# A minibinder against a bacterial heavy metal-responsive transcriptional regulator

Target sequence: MKEKTLFIGQVARQTGINPKTIRYYEEIGLLPKPRRGDNNYRVYSEDTVIRIKFIKKAKSLGFTLKEIKEILALRDRGFKPCNHVRSLLKQRIFDVEQKISELTALRAQLKRLQSEWERVQTLEDSNGEGICPQIESVVVKLAKRPFTE

Starting binder: SLNLEKYGLTPEEEREFWMLPEIGIDDSLSEQQIFQRFKQELETVSPQLKRAVLDVMIAFYKPEADDPENAQLVKQFKGLQ

Structure prediction before any mutation:
């Protein structure tokens, strides 16, 4: 039975991912190691292209490489990963909504500081022992790290 | 595929391991900038995690070390061991 095989350059062209990134995904275990042909060239399958296109789409939706590996591992074990993906999507949406709320509160604080800047500047700019009294006097509730990868 | 079990990583260290791959695929960084980012990030991690990351980076560049830039990167990553 003949199988369609691809070299790394063909995979790169079909997926829009440079060859360095493809090899990096192999090394970190996101893609399986390729088979070697008669002359020790890396030989890829159409399944590799499908995996890379999925990786690109999932990254654009904000999934981490670890989450993507988990999804692909389920598929490799013969499971349909859709329920896992749905769970990850729910968590991602929740995290994004949390961040929007935090940024909205921050925006309101900054606008209030801006509107009060001229008045506070005159009263608090005294002897230069601090750094910036207008900033130092603000109570900020953003103790958590930004929600980014 | 990659086998992290030989490094004895805690679950937290394994999560940290997976946070680092984005450095290696950042197309806006030169190879030397990638190396410097790894060097900086590895200063504060456990010895086991550092070894796991360095083994991956060395294994990645070593097959292409007939390119002088990749040969230099292999030397640089080995120097962090």
């Amino acid at each position: 039975m003949k199988e369609k095989t691809l070299f790394i350059g063909q995979v790169a062209r079909q997926t829009g991912i440079n060859p360095k990134t493809i090899r990096y995904y192999e090394e970190i275990g996101l893609l399986p190691k390729p088979r070697r042909g008669d002359n020790n060239y890396r030989v890829y399958s159409e399944d590799t292209v499908i995996r890379i296109k999925f990786i690109k789409k999932a990254k654009s939706l904000g999934f981490t490489l670890k989450e993507i590996k988990e999804i692909l591992a389920l598929r490799d074990r013969g499971f349909k990963p859709c329920n896992h993906v749905r769970s990850l999507l729910k968590q991602r949406i929740f995290d994004v909504e949390q961040k929007i709320s935090e940024l909205t509160a921050l925006r309101a604080q900054l606008k209030r500081l801006q509107s009060e800047w001229e008045r506070v500047q005159t009263l608090e700019d005294s002897n230069g022992e601090g750094i910036c009294p207008q900033i130092e006097s603000v109570v900020v509730k953003l103790a958590k790290r930004p929600f980014t990868e | 595929s990659l086998n992290l079990e030989k490094y004895g990583l805690t679950p937290e260290e394994e999560r940290e391991f997976w946070m680092l791959p984005e450095i290696g695929i950042d197309d806006s960084l030169s190879e030397q900038q990638i190396f410097q980012r790894f060097k900086q990030e590895l200063e504060t991690v456990s010895p086991q995690l550092k070894r796991a990351v360095l083994d991956v980076m060395i294994a990645f560049y070593k097959p292409e070390a007939d390119d002088p830039e990749n040969a230099q990167l292999v030397k640089q990553f080995k120097g962090l061991q």

All structures and outcomes here were predicted by computation, and none was measured by experiment.

## Binder helices 1 and 3

In terms of binding the target, E to D at position 64 presumably left the binder on par with the starting design. In helix 3, E64 had lain against the target's R23 and formed salt bridges with R23 and R42. The shorter aspartate only grazed R42, so those bridges seemed dispensable.

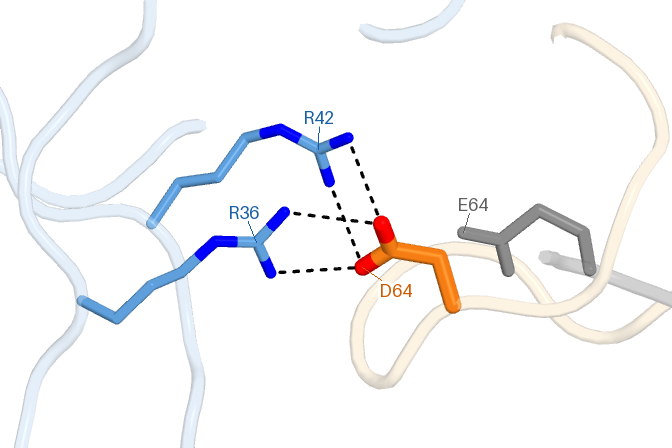
E to D at binder position 64 near the target's R36 and R42, with the old binder laid onto the new pose, the old side chain gray, the new one orange and target residues blue. The close-ups each come from a single predicted structure, whose polar contacts are dashed; a bond that most other predictions lack is treated as absent in the text.

The thing to know about E to I at position 22 is that it weakened the predicted interaction. In helix 1, E22 had paired with the target's K59 while resting against L65. Isoleucine could offer the nonpolar contact but not the charge, and the mutant could not be placed reliably.

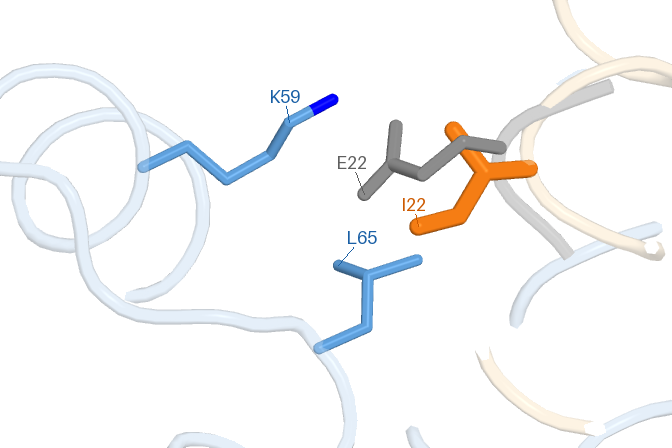
E to I at position 22, with the target's K59 and L65.

With V to I at position 56, what we saw was steady predicted binding. Both side chains only brushed the target's E27 and I28 from helix 3, so the extra carbon apparently bought nothing.

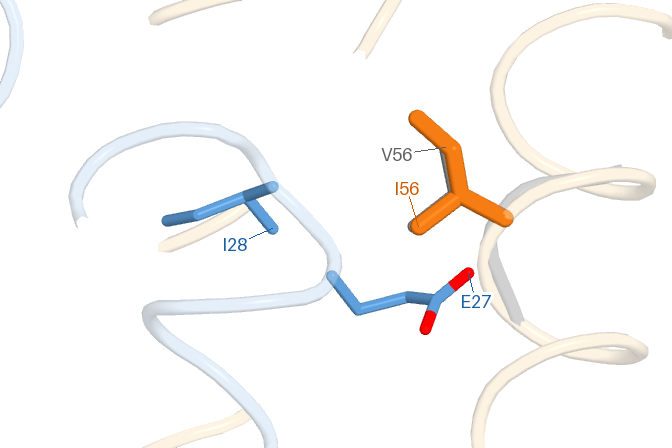
V to I at position 56, with the target's E27 and I28.

For binding, P to D at position 21 presumably made the binder inferior to the running best. In helix 1, P21 had sat against the target's Y24 and I28, with a backbone hydrogen bond to Y24. The mutant had no trustworthy pose, plausibly because a carboxylate is costly to bury against such nonpolar neighbors.

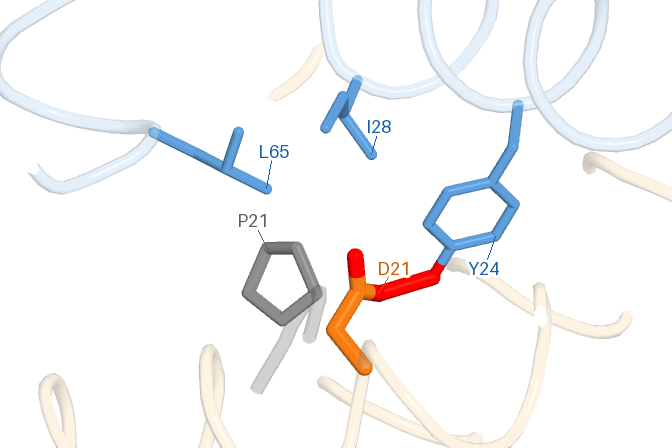
P to D at position 21, with the target's Y24, I28 and L65.

The mutation V to T at position 56 weakened the modelled interaction. Valine's light touch on the target's E27 and I28 gave way to an uncertain placement. Threonine has much the same shape but swaps a methyl for a hydroxyl, which suggested that polarity was the trouble.

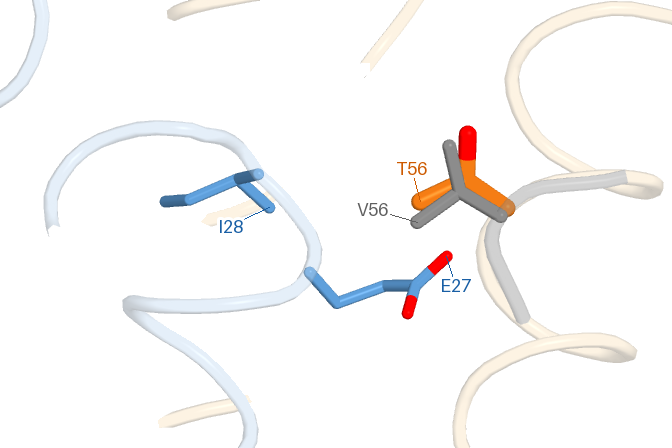
V to T at position 56, with the target's E27 and I28.

When V to L at position 56 was introduced, we saw tighter predicted binding, and this mutant became the running best. Leucine settled against the target's E27 and I28, probably because branching farther from the backbone let it fill space that valine and isoleucine missed. The gain came even though the binder's F60 lost a backbone hydrogen bond, and E64 a salt bridge, to the target's R23.

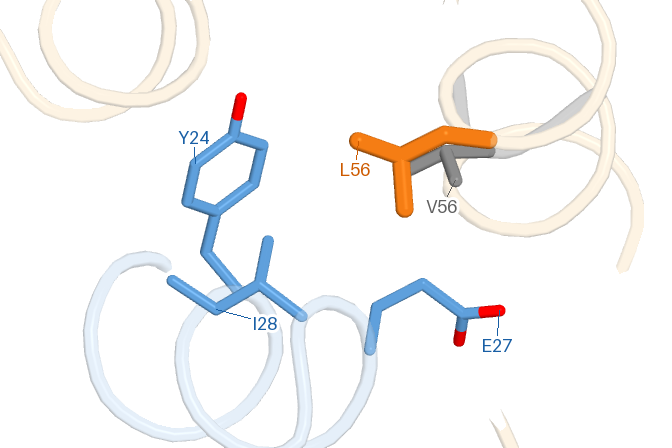
V to L at position 56, with the target's Y24, E27 and I28.

## Facing the target's lysines and arginines

In terms of binding, Y to R at position 61 presumably left the binder worse off than the running best. Y61, in helix 3, had only skimmed the target's K20, and the arginine mutant found no convincing pose. Repulsion from K20 was one possibility, but so faint a contact explained little.

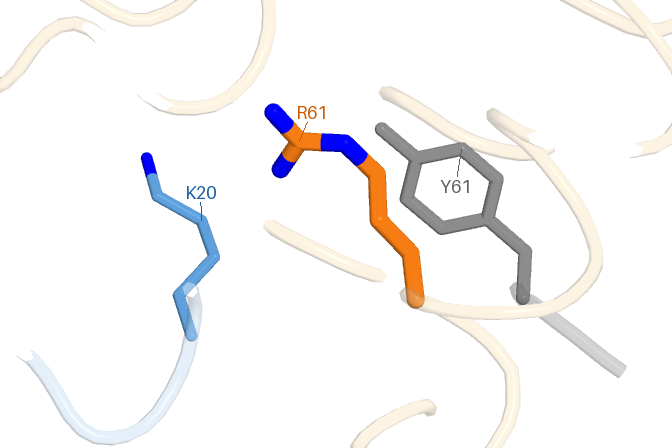
Y to R at position 61, with the target's K20.

The thing about E to K at position 22 is that it greatly weakened the predicted interaction. Lysine put a positive charge where glutamate had paired with the target's K59, and no dependable pose emerged. Removing the charge had hurt and reversing it hurt more, which pointed to that salt bridge as an anchor.

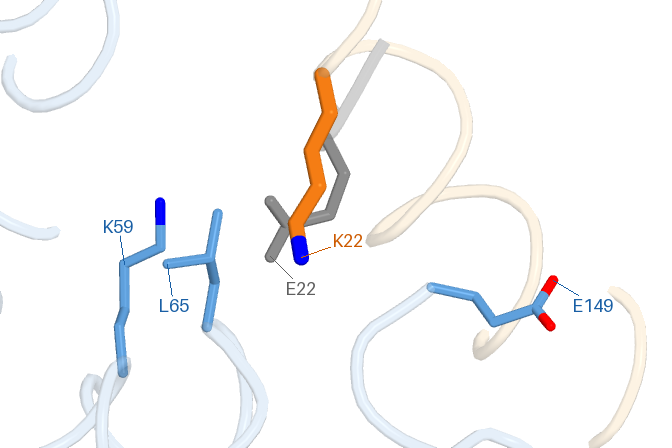
E to K at position 22, with the target's K59, L65 and E149.

Introducing I to M at position 34 left predicted binding about the same. Both residues, in helix 2, made only glancing contact with the target's K20. The binder's Y61 gained a hydrogen bond to the target's K20 and E64 regained its bridge to R23, without evident benefit.

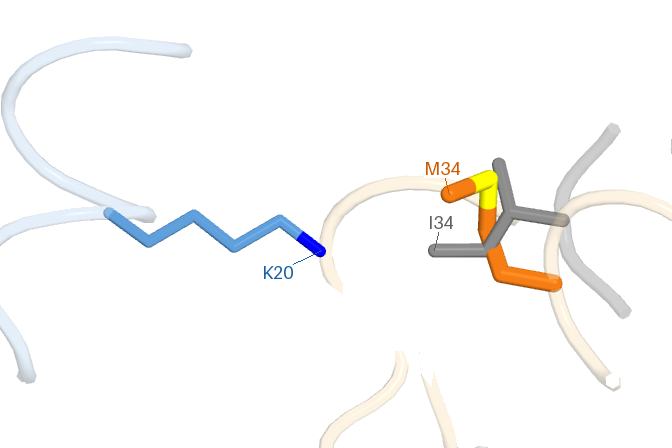
I to M at position 34, with the target's K20.

As for binding, F to L at position 60 presumably kept the binder level with the running best. From helix 3, F60 had covered the target's K20, R23, Y24 and E27. Leucine kept the first three and made a backbone hydrogen bond to R23, so a ring seemed unnecessary. Elsewhere, gains at the target's K20 and R23 may have offset losses at Y24.

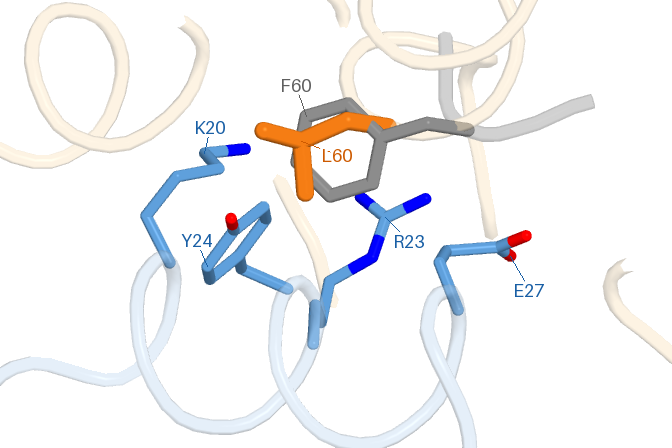
F to L at position 60, with the target's K20, R23, Y24 and E27.

The mutation P to E at position 63 strengthened the predicted interaction and joined L56 in the running best. Proline had made no lasting target contact, whereas glutamate formed salt bridges with the target's loop residues R36 and R42, despite the like charge of E27 nearby. Those bridges could have helped, but so could ridding helix 3 of a proline.

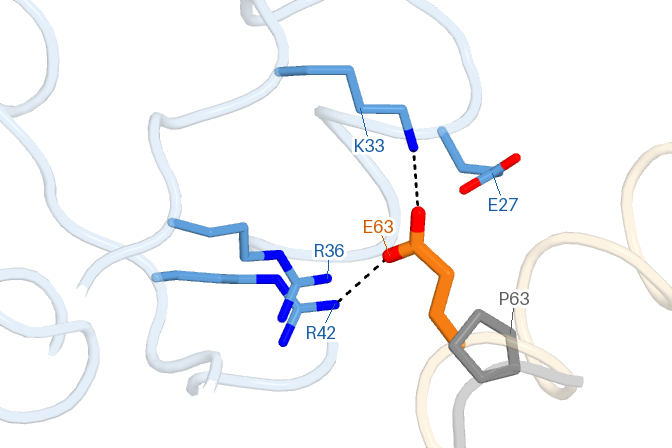
P to E at position 63, with the target's E27, K33, R36 and R42.

## Around the target's Y24, I28 and L65

With P to M at position 21, we saw much tighter predicted binding, and the mutation was carried forward. Methionine kept the backbone hydrogen bond to the target's Y24 and the contact with I28, though it no longer lay against Y24.

The neighbors shifted too. The binder's W18 reached the target's L30, E22 hydrogen-bonded to the backbone of L65, and I25 left T21 and met L65, while the binder's D27 lost its hydrogen bond to the target's N18. A flexible, nonpolar residue probably let helix 1 seat better. Since aspartate had done harm here, removing proline was evidently not enough.

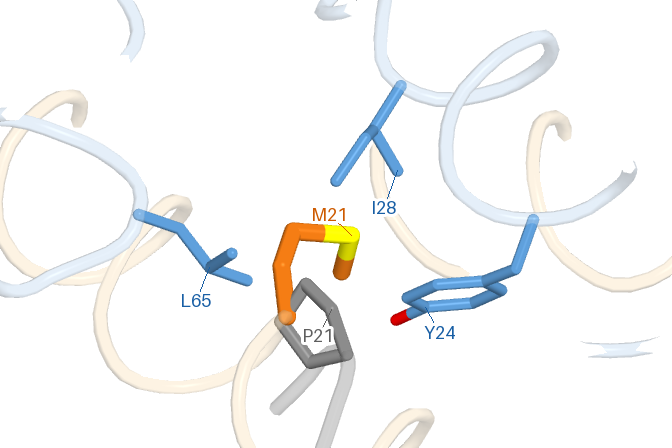
P to M at position 21, with the target's Y24, I28 and L65.

In binding terms, L to Y at position 56 presumably made the binder inferior to the running best. Tyrosine kept the contact with the target's E27 but lost I28, and the binder's M21 also moved off I28 onto Y24. The ring was probably too bulky for the space leucine had filled.

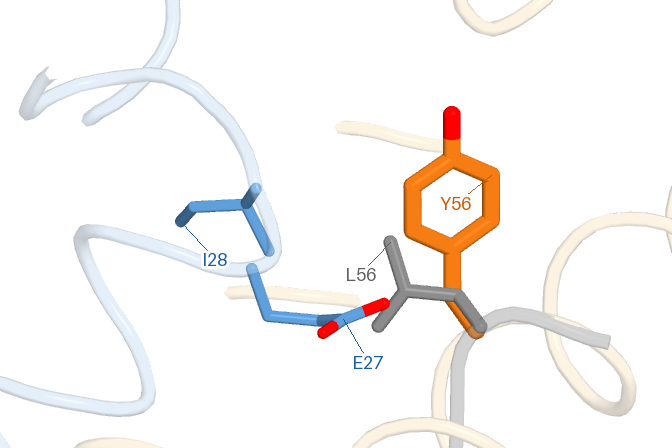
L to Y at position 56, with the target's E27 and I28.

What stood out about I to Y at position 25 was that it sharply weakened the predicted interaction. From helix 1, isoleucine had rested on the target's Y24, K59 and L65. Tyrosine gave up Y24, reached the target's Y25 and I55, and made a backbone hydrogen bond with K59. That lysine now paired with the binder's D27 instead of E22, and the binder's W18 lost the target's L30. The larger residue seemed to gain its contacts by disturbing more valuable ones.

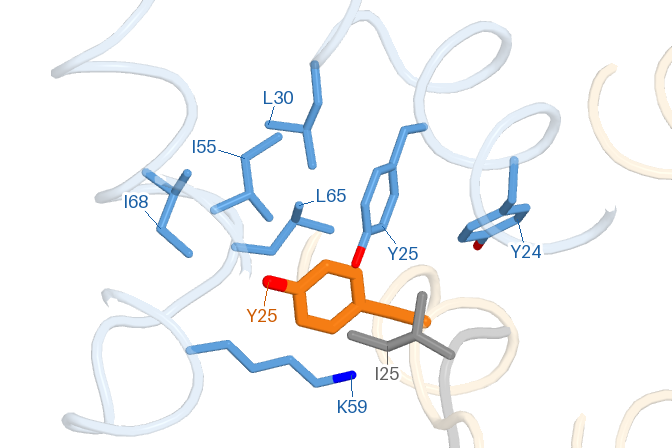
I to Y at position 25, with target residues including Y24, Y25, I55, K59 and L65.

## The binder's N-terminal loop and helices 2 and 3

Introducing L to K at position 2 gave steady predicted binding. In the N-terminal loop, leucine had leaned on the target's I28, while lysine held no consistent contact. The binder's W18 also lost the target's L30, and E64 its bridge to R42, so none of these contacts looked essential.

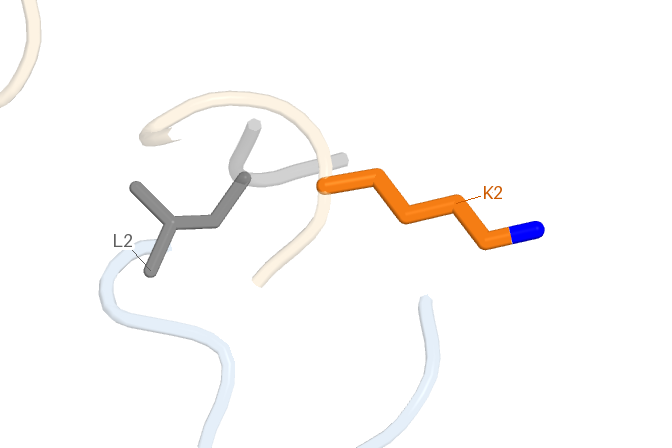
L to K at position 2, with the old binder laid onto the new pose and no target residue close enough to draw.

In terms of binding, E to T at position 31 presumably left the binder on par with the running best. In helix 2, E31 had lain along the target's K20 and formed a salt bridge with it, whereas threonine scarcely reached it. That pair may have been worth little because water competes well for exposed charges.

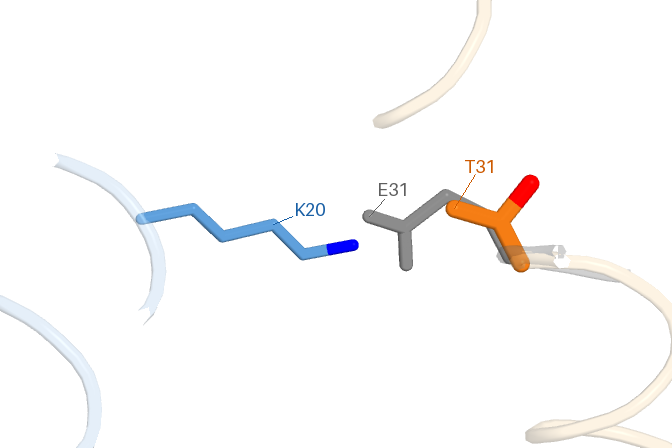
E to T at position 31, with the target's K20.

The thing to know about E to S at position 63 is that it left the predicted interaction essentially unchanged. Serine just brushed the target's R23 and R42, giving up both the bridge to R42 and the unfavorable closeness to E27. These effects may have cancelled, or the earlier gain here may have come mainly from replacing proline.

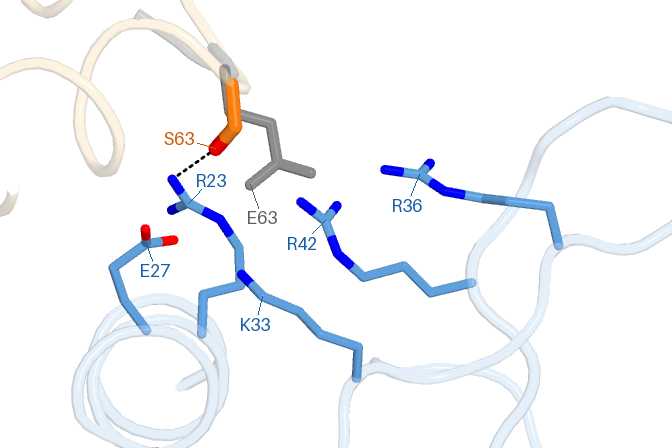
E to S at position 63, with the target's R23, E27, K33, R36 and R42.

## What this target wants from a binder

The best design carried V to L at position 56, P to E at position 63 and P to M at position 21. It had a confidently modelled interface and was predicted to bind far better than the starting binder.

Its sequence: SLNLEKYGLTPEEEREFWMLMEIGIDDSLSEQQIFQRFKQELETVSPQLKRAVLDLMIAFYKEEADDPENAQLVKQFKGLQ

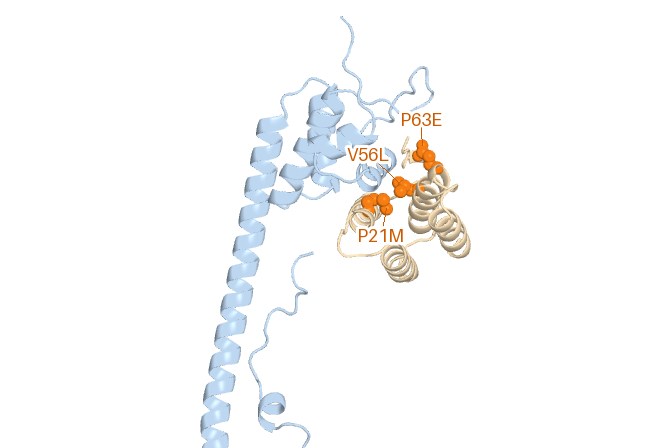
The whole final complex, with the target pale blue, the binder pale orange and the side chains that differ from the start as orange spheres.

The predictions favored well-fitted nonpolar side chains around the target's Y24, I28 and L65: methionine at binder position 21, isoleucine at 25 and leucine at 56, with phenylalanine or leucine at 60. The binder's W18 and M57 also contributed contacts but were never varied. Among charged residues, the predictions most clearly favored glutamate at binder position 22, opposite the target's K59. Position 63 did about as well with serine as with glutamate, and the salt bridges from positions 31 and 64 appeared optional.

The models argued against aspartate at binder position 21, threonine at 56, tyrosine at 25 or 56, arginine at 61, and isoleucine or especially lysine at 22. Overall, they favored a snug hydrophobic fit and one well-placed salt bridge over simply adding contacts.